# Side-chain substitutions in a minibinder against a beta-helix protein

The site posed a problem of mixed chemistry: a binder had to cover exposed aromatic and aliphatic side chains, mostly on loops, while accommodating the charged and polar groups among them. The target was a right-handed beta helix domain-containing protein from the Bacteroidota/Chlorobiota group, and the binder was a 64-residue minibinder that met it with two helices. All structures and effects on binding were computed, and none was measured by experiment.

Target sequence: MTTLPKHNITTESATDLLKDGRPLTDIYIDGVLKIETSDTWDKEVVFENCIVEYFSGSVTQFDKPVRLINCHFKKCQFVFTYFLGGLTIDNCTFDNYLDFQAGGHNKTGNPVIITNNEFKDFVNFFDCWYENEVTIRNNKFHKGTNLLGKPHNIPVTFDKIAIIKDNIGQLDLDNEGEKK

Starting binder sequence: MLEELRQRYLKIMYKHLEDKKEKMREDGKGEDKEEVEERIKRVLDILKKRYLKTLEEELEEMAQ

Predicted complex (target, then binder):
């Protein structure tokens, strides 16, 4: 459980840690933290036991793992975000609309693992393409998701076996929800 | 700054559309080629229109 003693750091300090590939552990970030390059980001991104106001990885190709573990994100966005090195989101809470649209592209040996999370608003997987293994399990989708739906008659692409199990909420909505 | 965001978004958007086209051609092997290409055009037109709308929304958010 996260507590009030978390260390508050500036977004500038958090950005410097991310640029150095260093984990963000037991901290509170009261601001907007963005990695939004159209090129490859070559550092591992790790948030562990954090409270984050807003993190965006949109339009970025993460060549190394992205791990979000035991965190609370008020706002988070991954539009056109490629998780080439894989993605782990475990035991996190997301307060607002979470947008993965047009993302994925995890490479061989780099699974996408989204487990034990609470999504308080809609999660948008529109036109995601997962090239390798995906596990989405034990999540609570309070306002549903289109993970298994066909928004605009276009489903998520799974090139390999996807394990989608023990999730609570509607997974097959045919829309993209309402952002904000 | 807004122009940098637009260019970053357009770059990845067009890469995504190209990759989708190639994927649909691969998945459509064994089908009538003309039918596959018509489907590709329809899907890409839908995606491009939708993603240009997403870009507009992102630019508006940045401007605030």
């Amino acid at each position: 459980m996260t507590t009030l003693p978390k260390h508050n750091i500036t977004t500038e300090s958090a950005t410097d840690l991310l640029k150095d590939g260093r984990p963000l552990t037991d901290i509170y970030i009261d601001g907007v933290l963005k990695i939004e390059t159209s090129d490859t980001w070559d550092k591992e991104v790790v948030f562990e036991n954090c409270i984050v106001e807003y993190f965006s990885g949109s339009v970025t190709q993460f060549d190394k793992p992205v791990r979000l573990i035991n965190c609370h994100f008020k706002k988070c966005q991954f539009v056109f975000t490629y998780f080439l090195g894989g993605l782990t989101i475990d035991n996190c809470t997301f307060d607002n609309y979470l947008d993965f649209q047009a993302g994925g592209h995890n490479k061989t040996g780099n699974p996408v693992i989204i487990t034990n999370n609470e999504f308080k608003d809609f999660v948008n997987f529109f036109d995601c393409w997962y090239e390798n293994e995906v596990t989405i399990r034990n999540n609570k989708f309070h306002k549903g998701t289109n993970l298994l739906g066909k928004p605009h008659n276009i489903p998520v692409t799974f090139d390999k076996i996807a394990i989608i199990k023990d999730n609570i909420g509607q997974l097959d909505l045919d829309n993209e929800g309402e952002k904000k | 700054m807004l122009e940098e965001l637009r260019q970053r978004y357009l770059k990845i958007m067009y890469k995504h559309l190209e990759d989708k086209k190639e994927k649909m051609r691969e998945d459509g092997k064994g089908e009538d080629k003309e039918e596959v290409e018509e489907r590709i055009k329809r899907v890409l037109d839908i995606l491009k229109k939708r993603y240009l709308k997403t870009l507009e929304e992102e630019l508006e958010e940045m401007a605030q």

Each variant was made from the best design so far, called the baseline, and compared with it.

## K23L

The predicted effect of K23L was a decrease in binding. In helix 1, Lys23 lay against target Trp129 and formed a salt bridge with target Asp159. Leucine kept the tryptophan contact and reached target Thr157, but this apparently did not repay the lost charge pair. Lysine was retained.

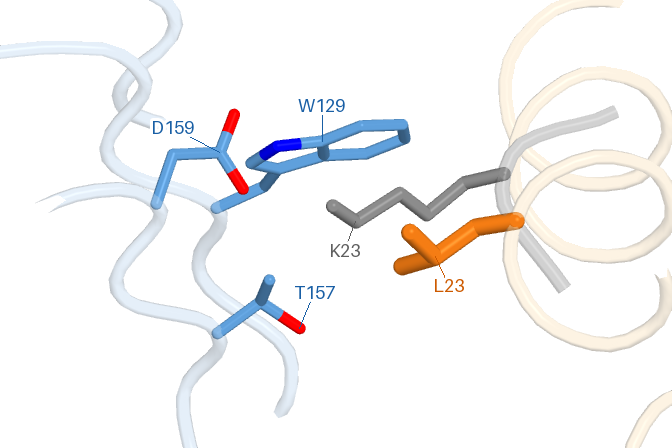
K23L beside target Trp129, Thr157 and Asp159, with the old side chain in gray, the new one in orange and target residues in blue. Dashes in these pictures mark polar contacts in a single prediction; the text goes by what most predictions agree on, which may be fewer bonds.

## R50V

The R50V variant was predicted to bind the target better and became the baseline. In helix 2, Arg50 touched target Phe126 and paired with target Glu176. Valine gave up the salt bridge but sat against both Phe126 and His152 of the target. A compact nonpolar group probably suited these rings better than a long, flexible, charged one.

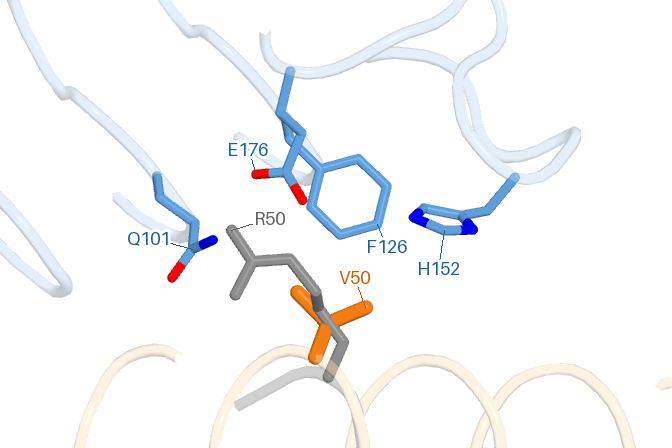
R50V with target Phe126, His152 and Glu176.

## Y9M

The binder with Y9M was predicted to underperform the baseline. Tyr9 in helix 1 contacted target Val59 and Phe80, whereas methionine reached only Val59. Neighboring contacts also shifted, and binder Met13 lost touch with target Phe80. A flexible chain may have supported this patch less well than a ring, and the mutation was dropped.

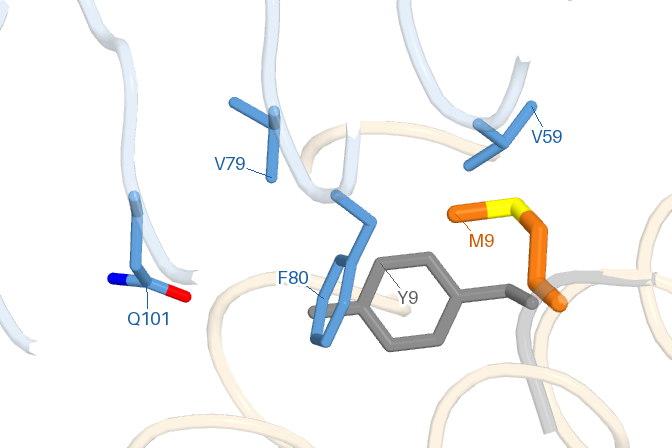
Y9M with target Val59, Val79 and Phe80.

## V43I

With V43I included, the binder was expected to track the baseline closely. Both side chains at this helix 2 position rested against target Ile154, and the extra carbon found no new partner. Valine stayed.

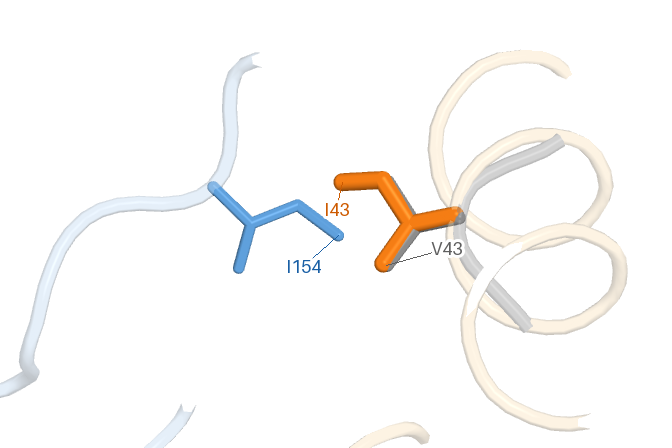
V43I beside target Ile154.

## H16G

According to the prediction, the H16G variant bound the target better than the baseline, and it was carried forward. His16 in helix 1 contacted target Phe80 and hydrogen-bonded to target Asp127, while glycine only grazed target Tyr82. Binder Ile46 also replaced binder Val43 against target Ile154. These contacts did not explain the gain, although removing the ring may have relieved crowding or the cost of burying a polar group.

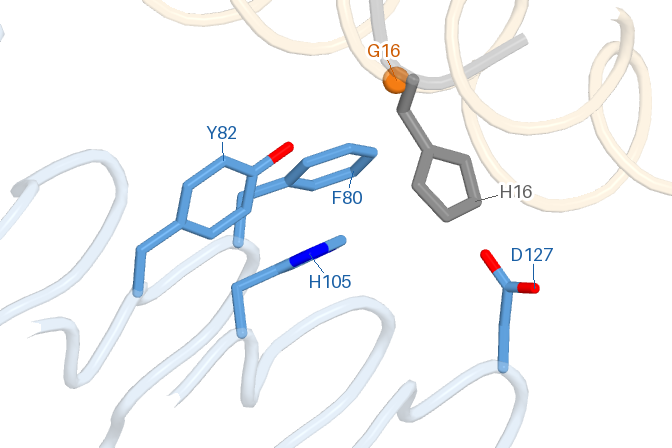
H16G with target Phe80, Tyr82 and Asp127.

## M13L

For M13L, the computed change in binding was a decrease, so methionine was kept. Both residues met target Phe80 from helix 1, and the contacts left the difference unexplained. Unbranched methionine may have fitted the ring more easily.

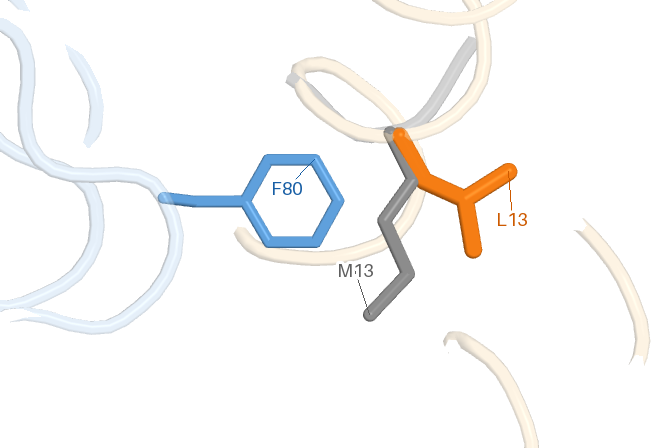
M13L beside target Phe80.

## V50L

The V50L variant was predicted to bind the target worse. Leucine preserved valine's contacts with target Phe126 and His152, but binder Ile46, one helical turn away, lost target His152 and Ile154. Taken with the arginine comparison, this suggested that a short side chain fitted best. Val50 remained.

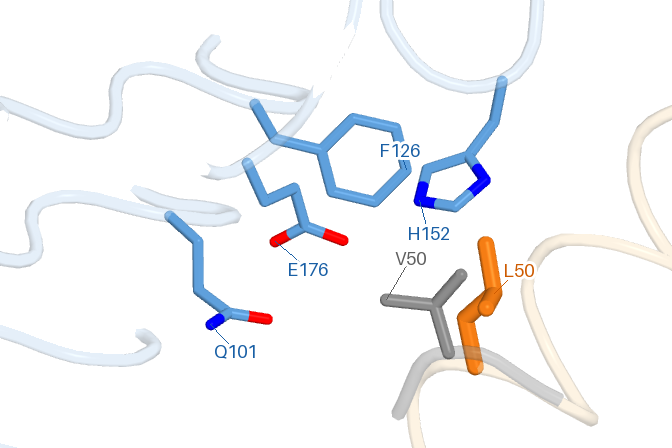
V50L with target Phe126, His152 and Glu176.

## I12K

The binder with I12K matched the baseline in predicted binding and was not adopted. Ile12 in helix 1 lay against target Gln61, Phe80 and Tyr82. Lysine kept both aromatic contacts, exchanged Gln61 for target Val59 and hydrogen-bonded to the Phe80 backbone. Its hydrocarbon stem plausibly stood in for isoleucine.

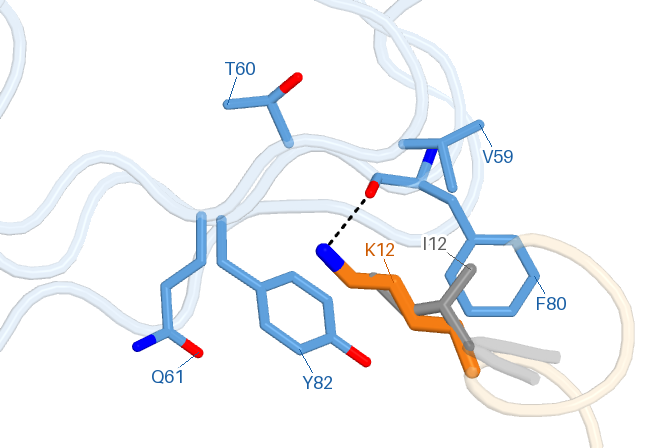
I12K with target Val59, Gln61, Phe80 and Tyr82.

## Y9W

With Y9W in place, modelled binding stayed close to the baseline. Binder Tyr9 touched only target Val59 in this comparison, while tryptophan spread across target Ser58, Val59 and Val79. The wider coverage brought no evident benefit, and tyrosine was retained.

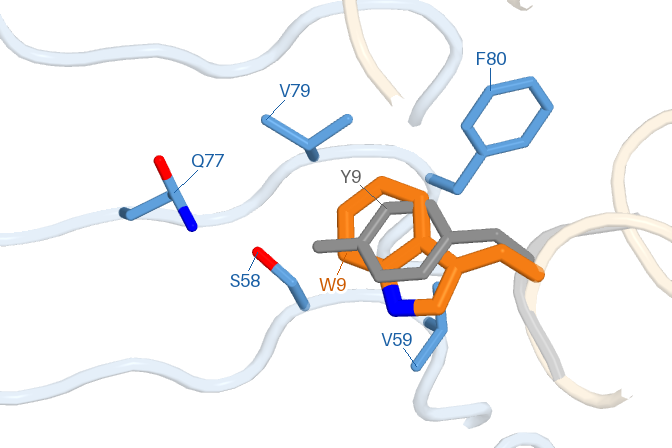
Y9W with target Ser58, Val59 and Val79.

## E58M

The prediction had the E58M variant binding better than the baseline, which it replaced. Glu58 in helix 2 hydrogen-bonded to target Gln77, whereas methionine settled against target Val79. Covering this nonpolar side chain was probably worth more than a hydrogen bond that competed with water.

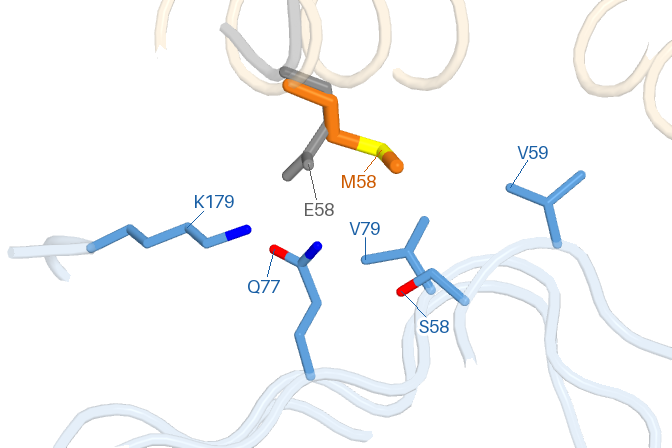
E58M with target Gln77 and Val79.

## D19W

D19W produced a decrease in predicted binding and was discarded. Asp19 in helix 1 scarcely reached target Trp129, while tryptophan contacted target Tyr82, His105 and Trp129. Farther along the helix, however, binder Arg8 lost its salt bridge to target Asp39 and its hydrogen bonds to the target backbone at Ser38 and Val59, gaining one at Thr37. The bulky ring may have shifted the helix, at a cost greater than the local gain.

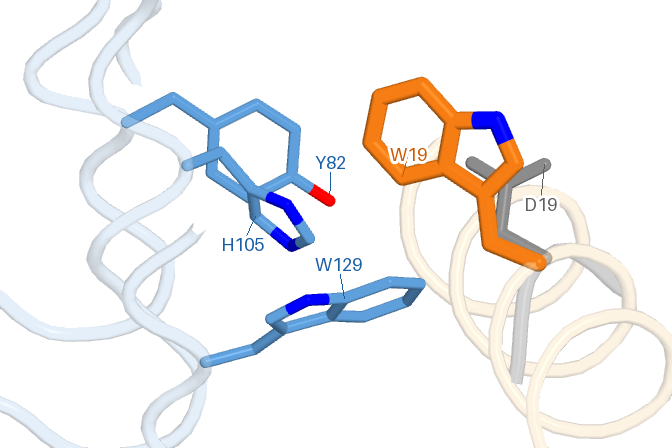
D19W with target Tyr82, His105 and Trp129.

## T54I

The T54I variant was predicted to bind the target far worse. Thr54 in helix 2 fitted against target Val79 and Gln101 and hydrogen-bonded to the latter. Isoleucine touched both residues but lacked the hydroxyl, probably leaving the glutamine amide covered and without a partner. Threonine was kept.

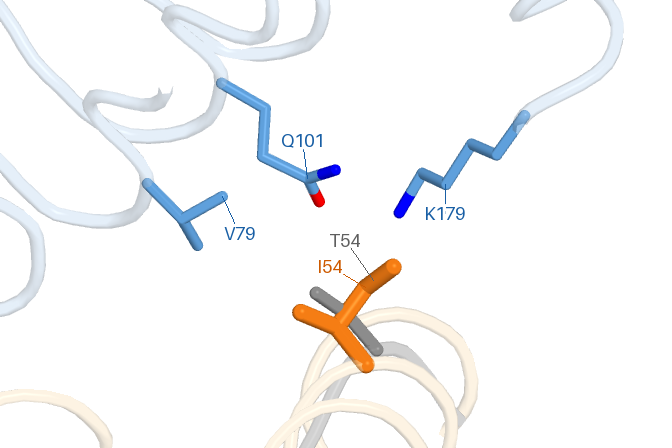
T54I with target Val79 and Gln101.

## Y51N

The binder with Y51N was computed to underperform the baseline. Tyr51 in helix 2 contacted target Phe80, Ala102 and Asp127 and hydrogen-bonded to that aspartate. Asparagine kept the bond and the Phe80 contact but lost the remaining packing. Binder Ile12, Thr54 and Glu61 also parted from target Phe80, Val79 and Lys75, respectively. The ring therefore seemed to help seat the wider interface, and tyrosine stayed.

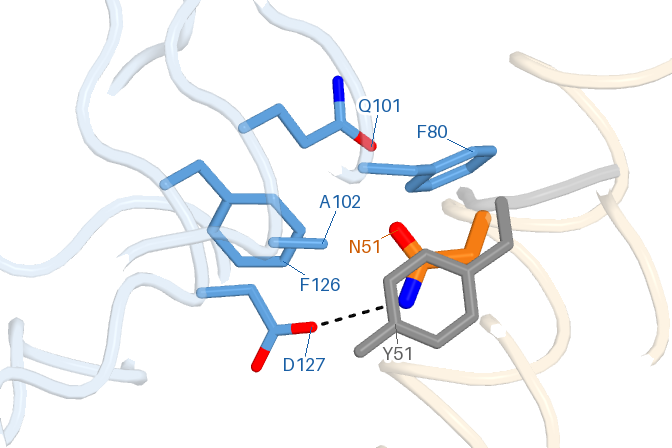
Y51N with target Phe80, Ala102 and Asp127.

## Y9F

A binder carrying Y9F was expected to perform much like the baseline. Phenylalanine reproduced tyrosine's contacts with target Val59 and Phe80. Together with the methionine and tryptophan variants, this suggested that the ring mattered and the hydroxyl was dispensable. The baseline was unchanged.

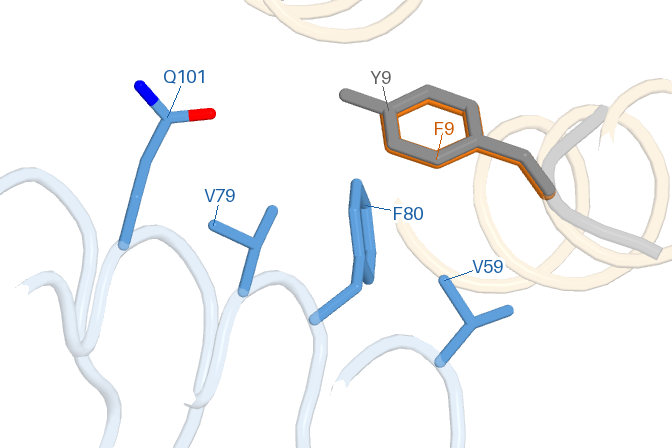
Y9F with target Val59 and Phe80.

## I12K on the baseline containing E58M

According to the prediction, this I12K variant bound about as well as the baseline. Lysine again kept isoleucine's contacts with target Phe80 and Tyr82 and lost target Gln61, this time hydrogen-bonding to the target backbone at Thr60 and Phe80. Those bonds may only have offset the cost of drawing its charge away from water. Isoleucine was retained.

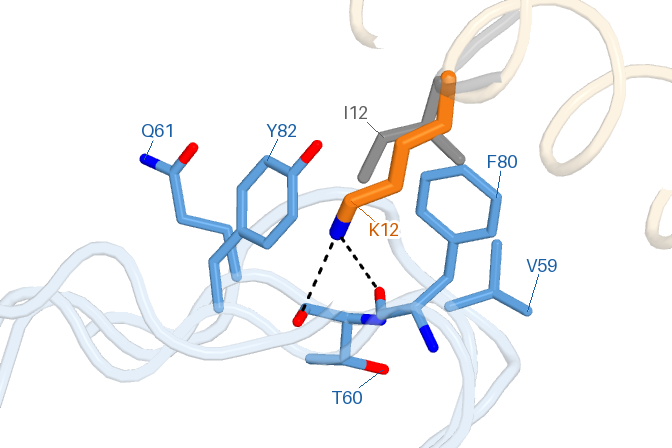
I12K with target Thr60, Gln61, Phe80 and Tyr82.

## H16G+R50V+E58M

The best design overall carried H16G+R50V+E58M. It was predicted to bind far better than the starting design, and its interface was modelled with confidence.

Final binder sequence: MLEELRQRYLKIMYKGLEDKKEKMREDGKGEDKEEVEERIKRVLDILKKVYLKTLEEMLEEMAQ

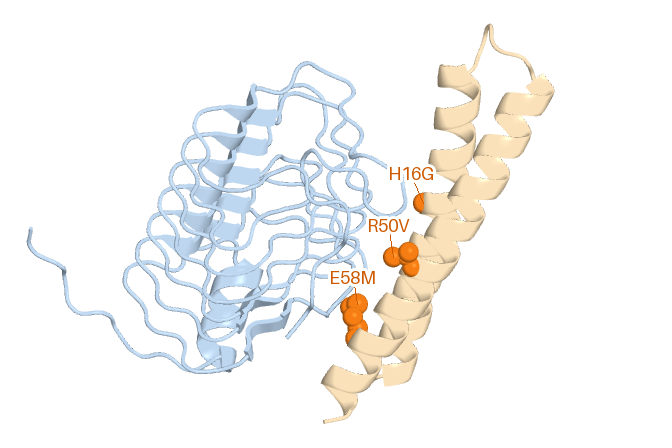
The whole final complex, with the target in pale blue, the binder in pale orange and the changes H16G+R50V+E58M as orange spheres.

On binder helix 1, the predictions favored an aromatic ring at position 9, isoleucine or lysine at 12 and methionine at 13, together covering target Val59, Phe80 and Tyr82. Glycine was preferred to histidine at 16. On helix 2, they favored compact valine at 50, which joined Ile46 and Leu47 over target Phe126, His152 and Ile154. They also favored tyrosine at 51 for its packing and hydrogen bond, and methionine at 58 against target Val79.

The clearest polar preference was for binder Thr54 opposite target Gln101. Salt bridges completed the modelled interface: binder Arg8 and Lys11 paired with target Asp39, and binder Lys20, Lys23 and Glu61 with target Asp127, Asp159 and Lys75, respectively. Of these charged positions, only 23 was varied.

The predictions argued against hydrophobic replacements for binder Thr54 or Lys23, removal of the rings at 9 or 51, leucine at 13, and added bulk at 19 or 50. They favored side chains that fitted their own patch of the target while leaving the rest of the interface seated.